# Minibinder side chains against an HTH dtxR-type domain-containing protein

The target is an HTH dtxR-type domain-containing protein from Haloferacaceae.

Target sequence: MGQLPRYLVAICELERCHGSPVPTGSVATELGRSPSTTTEMIQRLEDEGLVVYERYAGVSLTPEGERKAAELTHTFETLCTFCRDILQLEDYEAEAMRLTGSVSPVVADRLEATLLE

Starting binder sequence: SLAREEAVARRDRELEDWFLIALREVKKARRLNREGGISKEELREVIERFRPRYYYLLGKLEEAEAQ

All structures and binding effects described here are inferred by computation, and none has been measured.

## The rim near target Ile86 and Ser102

The first variant combines A22Q and R30Y in helix 1 of the binder, and it is expected to be a weaker binder than the parent sequence, meaning the best design so far. In the parent, Ala22 only grazes target Ile86, and Arg30 lies at the edge of target Asp85 and Ile86. The variant cannot be placed reliably on the target, so its contacts are unknown and neither replacement can be singled out. Both are dropped.

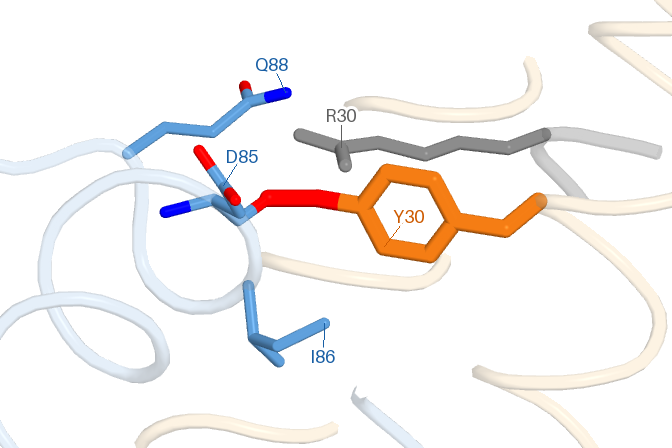
R30Y near target Asp85, Ile86 and Gln88, with the old side chain in gray, the new one in orange and target residues in blue. Only one of the repeated predictions is pictured each time, with dashes for its possible hydrogen bonds; the text follows the consensus of the predictions, so the two can differ.

R30P, made alone, is predicted to be harmful. The light contact of Arg30 with target Asp85 and Ile86 again gives way to an uncertain binding arrangement. Proline lacks the backbone NH that a helix uses for hydrogen bonding, so it may distort helix 1. The parent sequence keeps Arg30.

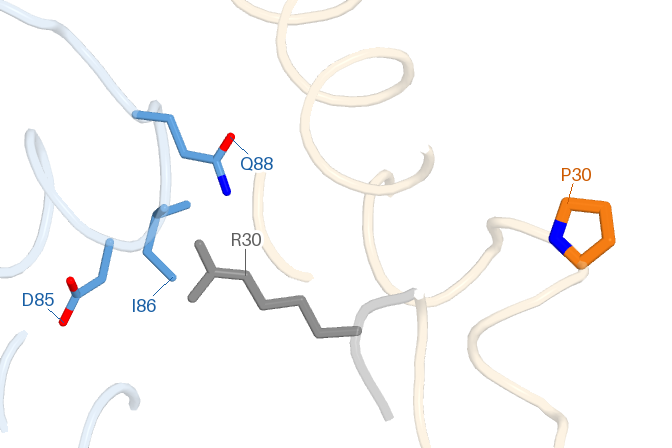
R30P, with the variant laid onto the parent's pose, beside target Asp85, Ile86 and Gln88.

Near the end of binder helix 2, E65Y leaves predicted binding about the same. Glu65 hydrogen-bonds to target Ser102, whereas the tyrosine merely brushes target Met1 and Ser102. Binder Tyr54 also stops packing against target Glu95. The bond from Glu65 therefore seems to be worth little, as is common where water competes for polar groups. The replacement is not carried forward.

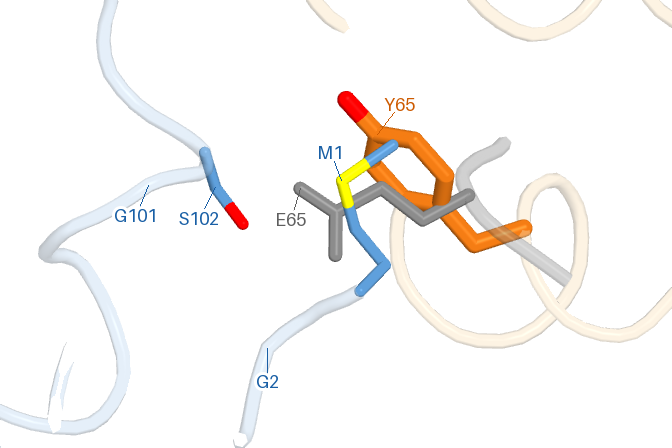
E65Y with target Met1, Gly2, Gly101 and Ser102.

D12R, in helix 1, brings a large predicted gain. Asp12 scarcely reaches target Ser102, but the longer arginine lies against that loop residue and hydrogen-bonds to its backbone. The benefit may come from this contact, from removing a negative charge beside the loop, or from arginine's greater preference for helices, and one replacement cannot separate these effects. This variant becomes the parent sequence.

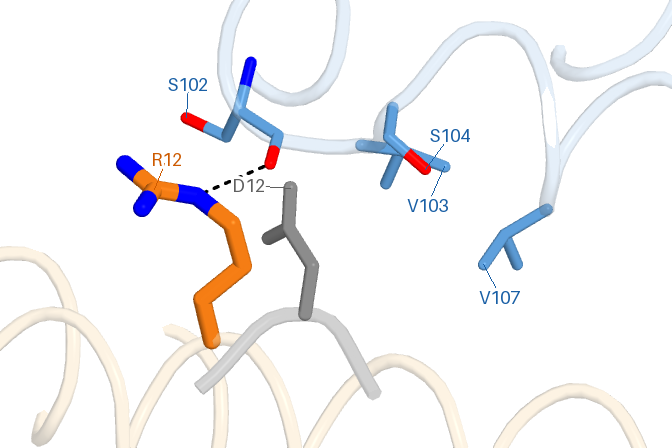
D12R beside target Ser102, Val103, Ser104 and Val107.

## The surfaces around target Leu89 and Ser104

In binder helix 2, Y54F is predicted to be harmless, with no clear gain. Tyr54 rests against target Leu87, Leu89, Glu95 and Leu99 and hydrogen-bonds to Glu95. Phenylalanine gives up the bond but keeps all of that packing, while binder Phe19 picks up target Leu79 and binder Tyr55 picks up Glu95. The ring appears to matter more than the hydroxyl on this leucine-rich patch. The parent sequence stays as it is.

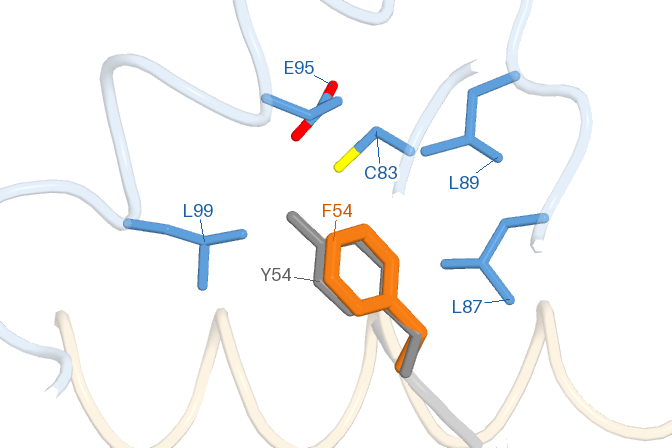
Y54F among target Cys83, Leu87, Leu89, Glu95 and Leu99.

With E16M and Y54N together, predicted binding is much weaker. In the parent sequence, Glu16 of helix 1 hydrogen-bonds to the backbone and side chain of target Ser104 and leans on target Val107, while Tyr54 covers the leucine patch. No dependable model of the variant complex emerges. A small, polar asparagine is plausibly a poor substitute for a ring among leucines, but this pair cannot show how the loss is shared. Neither replacement is kept.

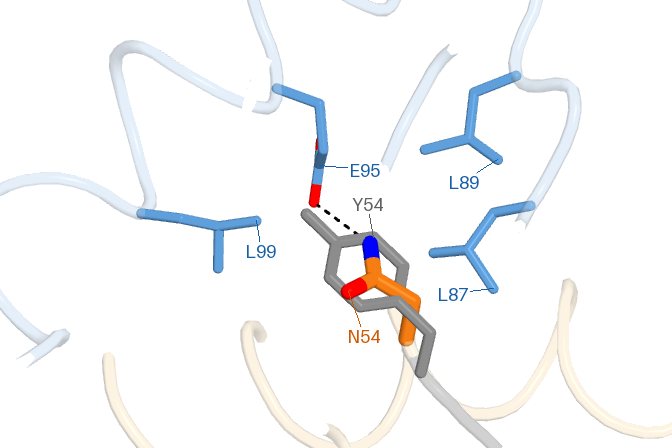
Y54N with target Leu87, Leu89, Glu95 and Leu99.

The single replacement E16V gives a poorer predicted binder. Valine still touches target Val107 but loses the hydrogen bonds to target Ser104. Binder Phe19 and Leu20 also lose their contacts with target Val103 and Arg110, respectively, although binder Lys27 gains a bond to the backbone of target Leu115. A short, branched side chain probably cannot reach far enough to engage the Ser104 loop. Glu16 stays.

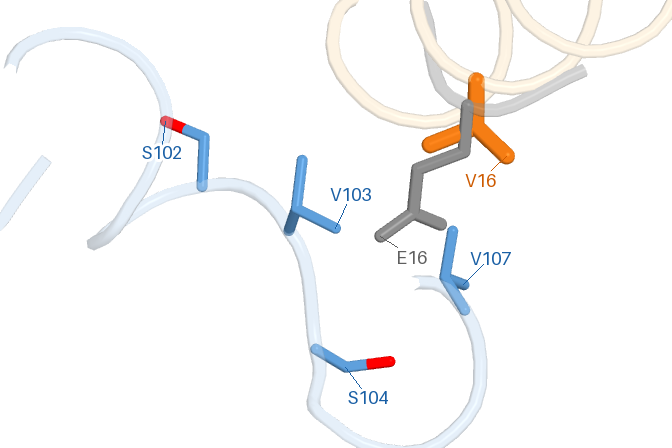
E16V facing target Ser102, Val103, Ser104 and Val107.

Pairing E16Q with R51V produces a predicted loss. Gln16 preserves the glutamate's bonds to target Ser104 and its contact with target Val107. In helix 2, Arg51 bonds to the backbone of target Leu87 and lies along target Leu89, whereas valine hardly reaches either. New contacts from binder Phe19 and Lys27 do not make up the difference. The contacts point toward R51V as the cause, though it is not tested alone, and the pair is set aside.

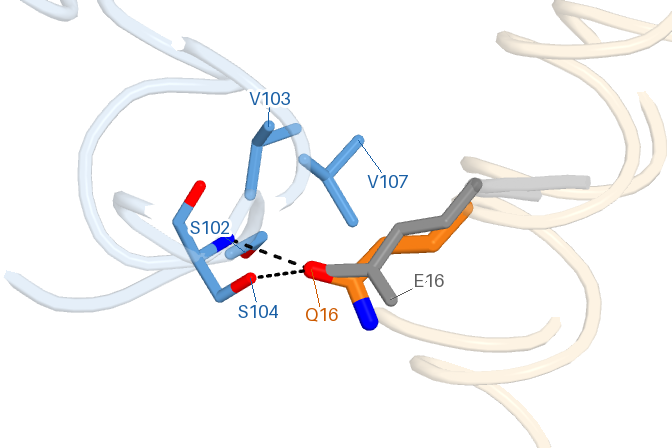
E16Q next to target Ser102, Val103, Ser104 and Val107.

## The nonpolar face of binder helix 1

The variant carrying F19Y and L23I is expected to be a weaker binder. Tyr19 keeps the phenylalanine's contacts with target Phe82, Leu99, Val103 and Leu111 and adds Leu79. Ile23 keeps the leucine's contacts with target Ile86, Leu111, Thr114 and Leu115 and adds Phe82. Nearby, binder Glu16 loses its bond to the side chain of target Ser104.

More contact evidently need not mean a better fit. A hydroxyl in nonpolar surroundings could be costly, as could a side chain that branches close to the helix backbone, but the two effects are not separated. The parent sequence is unchanged.

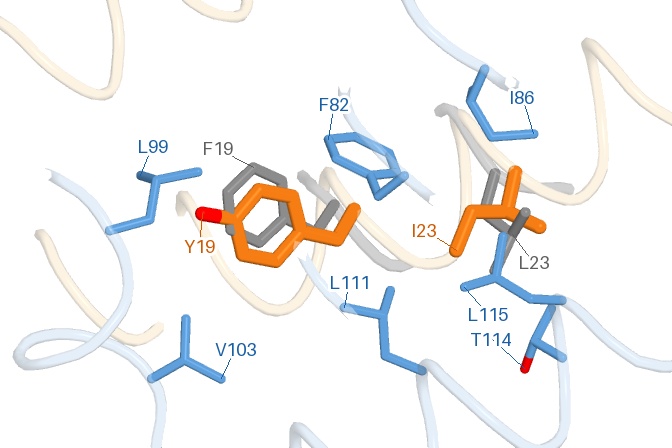
F19Y and L23I among target Phe82, Ile86, Leu99, Val103, Leu111, Thr114 and Leu115.

Farther along the helix, V26M is predicted to be harmful. Val26 sits against target Ile86. Methionine keeps that contact and extends to target Leu87, while binder Ile47 loses its own contact with Leu87. The longer side chain may simply displace a neighbor that already fits there. Val26 is retained.

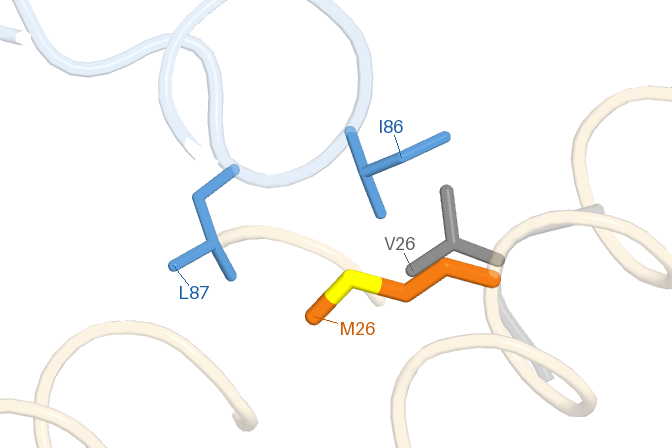
V26M against target Ile86 and Leu87.

L23A yields a better predicted binder. Leu23 touches target Ile86, Leu111, Thr114 and Leu115, whereas alanine touches only target Phe82. However, binder Ala22 now meets Phe82 as well, and binder Lys27 packs against target Leu115 and bonds to its backbone. Binder Glu16 loses its bond to the side chain of target Ser104. Removing bulk may let helix 1 settle more comfortably against the target. Ala23 joins Arg12 in the parent sequence.

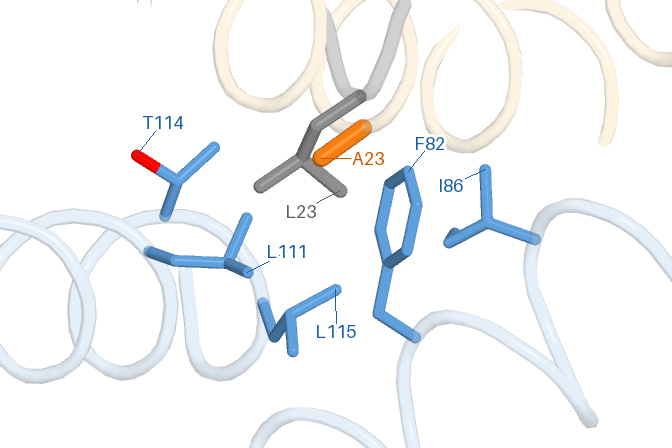
L23A with target Phe82, Ile86, Leu111, Thr114 and Leu115.

When F19L and Y54F are combined, predicted binding is stronger. Leu19 retains target Phe82 but gives up target Leu99, Val103 and Leu111. Phe54 loses the hydrogen bond to target Glu95, keeps the tyrosine's packing and adds Phe82. Elsewhere, binder Leu15 reaches Leu99, binder Tyr55 meets Glu95, and binder Glu16 regains its bond to target Ser104.

Y54F alone makes little difference in an earlier parent, which suggests that the gain depends on the smaller residue at position 19, either by itself or through repacking with Phe54. Both replacements are carried forward.

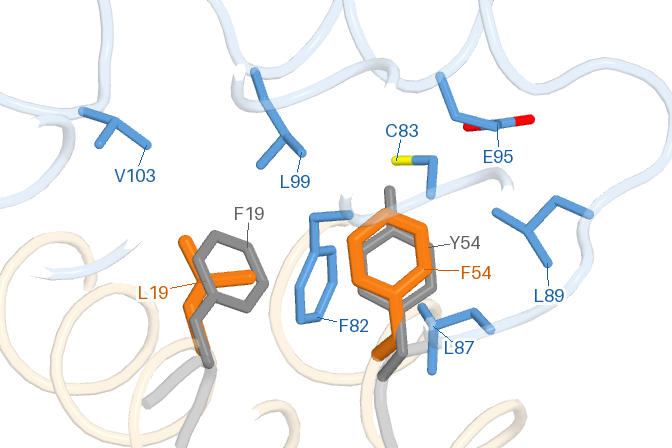
F19L and Y54F amid target Phe82, Cys83, Leu87, Leu89, Glu95, Leu99 and Val103.

## The hydrophobic core and its borders

R12N with Y55F is predicted to be harmless, though no better than the parent sequence. Asn12 only skims target Ser102 and lacks the arginine's bond to its backbone, while binder Glu16 gains contact with target Val103. In helix 2, Phe55 lies against target Leu89 and Glu95 just as the tyrosine does. Unless the two replacements offset each other, the earlier benefit of D12R may owe more to removing aspartate than to the arginine's hydrogen bond. Arg12 and Tyr55 remain.

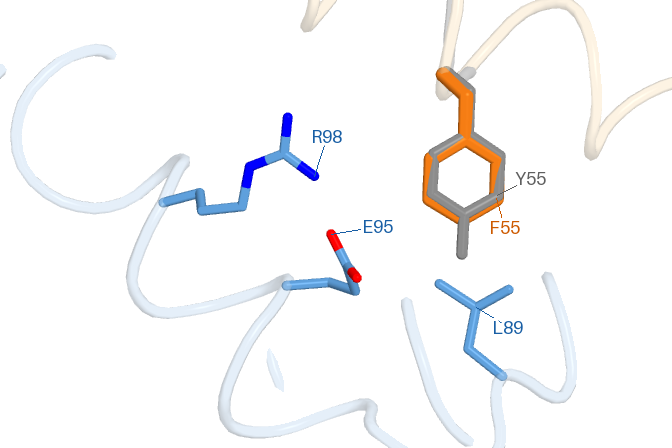
Y55F beside target Leu89, Glu95 and Arg98.

P52E, in helix 2, brings neither a predicted gain nor a loss. Neither proline nor glutamate makes lasting contact with the target here, which probably explains the tolerance. Small shifts occur elsewhere: binder Glu16 meets target Val103, binder Ala23 meets target Thr114, and binder Glu65 loses its bond to target Ser102. The parent sequence keeps Pro52.

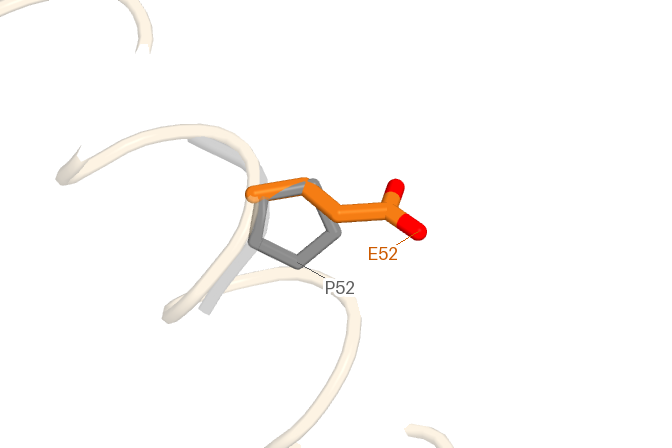
P52E, with no target residue near enough to be drawn.

With K27I in helix 1, predicted binding is essentially unchanged. Lys27 hydrogen-bonds to the backbone of target Thr114, Leu115 and Glu117, at the end of the target chain. Isoleucine cannot make these bonds and instead rests against target Ile86 and Thr114. Nonpolar packing may compensate for the lost bonds, or they may contribute little to begin with. The replacement is not adopted.

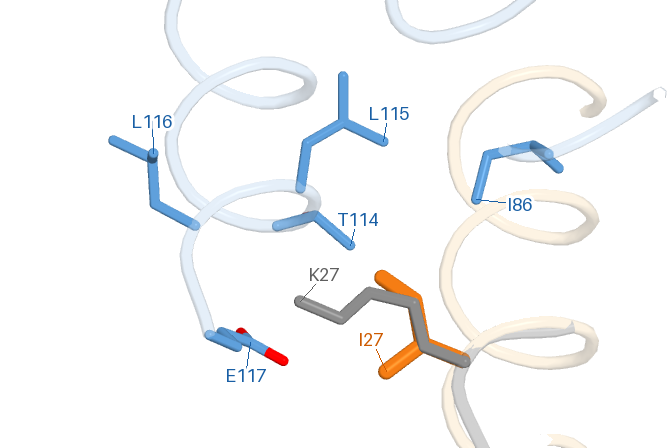
K27I near target Ile86, Thr114, Leu115, Leu116 and Glu117.

The combination of L19F and I47W is expected to be a much weaker binder. Phe19 recovers its contacts with target Leu99, Val103 and Leu111, while binder Leu15 loses Leu99. In helix 2, Ile47 packs against target Leu87 and Gln88. Tryptophan keeps Gln88 and bonds to the backbone of target Ile86, but no longer covers Leu87. The larger rings may each disturb a fit that smaller residues achieve, although their separate shares are unknown. Both are discarded.

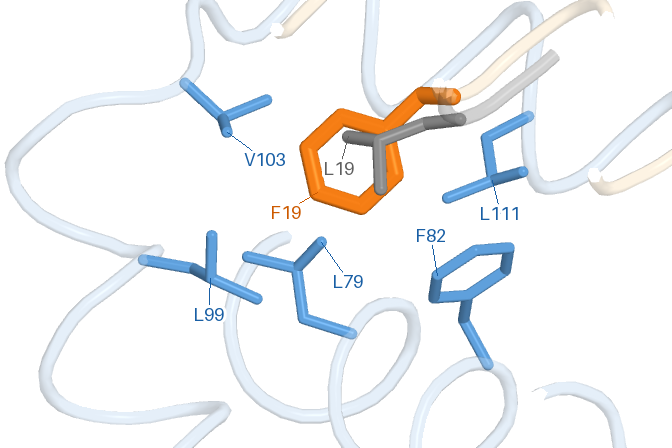
L19F among target Leu79, Phe82, Leu99, Val103 and Leu111.

The charge reversal E65R is predicted to be harmless, without improving on the parent sequence. Like the glutamate, arginine hydrogen-bonds to target Ser102, and it also lies against that residue. Since acidic, basic and aromatic side chains all fare similarly, this end of helix 2 seems to have little influence. Glu65 is kept.

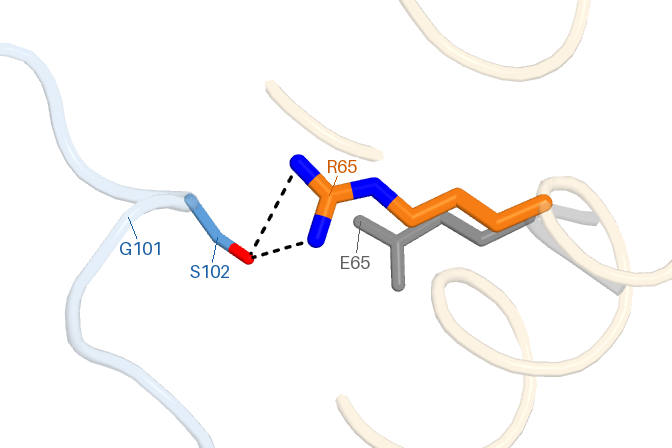
E65R beside target Gly101 and Ser102.

E16M, now made alone, leaves predicted binding about level. Methionine trades the glutamate's hydrogen bonds to target Ser104 for packing across target Val103, Ser104 and Val107. Binder Leu20 also reaches Val107, while binder Arg12 loses its bond to the backbone of target Ser102. Set beside E16V, this suggests that reach matters more than charge at position 16. It also points to Y54N as the likelier source of the large loss in the earlier pair, although the parent sequence has changed since then. Glu16 is retained.

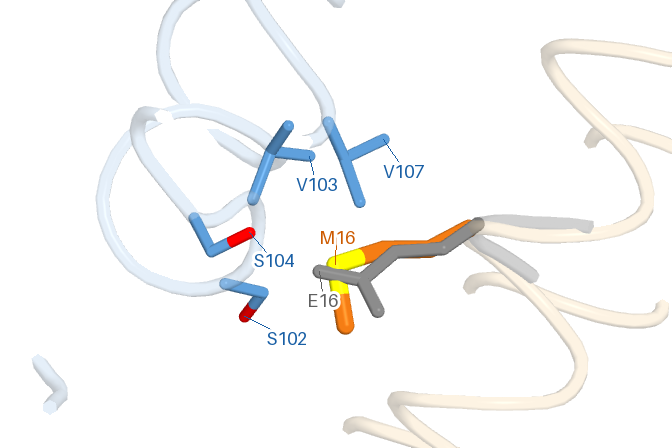
E16M with target Ser102, Val103, Ser104 and Val107.

## The interface as a whole

The best design overall carries D12R, F19L, L23A and Y54F, and it is expected to be a much stronger binder than the starting sequence. Its interface is modelled with confidence.

Final binder sequence: SLAREEAVARRRRELEDWLLIAAREVKKARRLNREGGISKEELREVIERFRPRFYYLLGKLEEAEAQ

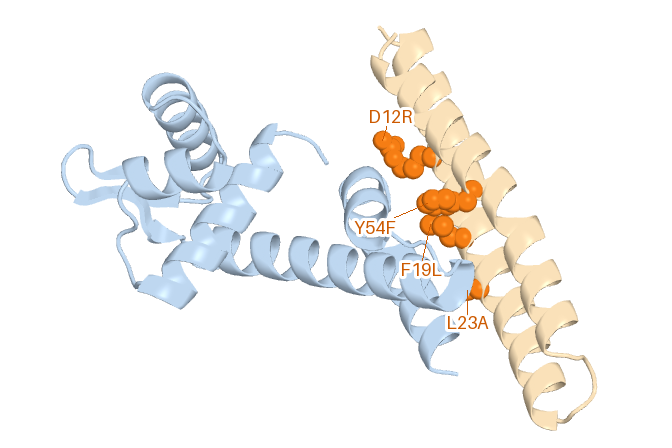
The whole final complex, with the target in pale blue, the binder in pale orange and the side chains that differ from the start as orange spheres.

The predictions favor a closely fitted nonpolar core over target Phe82, Ile86, Leu87, Leu89 and Leu99. Binder helix 1 contributes Leu15, Trp18, Leu19, Ala22, Ala23 and Val26, and helix 2 contributes Ile47, Phe54, Tyr55 and Leu58. Modest size is favored in the middle of helix 1, with alanine at 23, valine at 26 and, alongside Phe54, leucine at 19. Position 54 appears to want an aromatic ring and does not need a hydroxyl.

Around the core, the predictions favor side chains that can reach the target's loops: glutamate or methionine at binder position 16, and probably arginine at 51, which bonds to the backbone of target Leu87 and Gln88. At position 12, arginine is strongly preferred to aspartate, though asparagine is tolerated in combination with Y55F. Binder positions 27, 52 and 65 accept the replacements tried.

The predictions argue against aspartate at 12, valine at 16, methionine at 26 and proline at 30. Less certainly, because the evidence comes from paired replacements, they also disfavor a small polar residue at 54, a short one at 51, and added bulk at 19, 22 or 47. On this target, they favor core side chains that leave room for their neighbors to pack, even when a larger residue would touch more of the surface.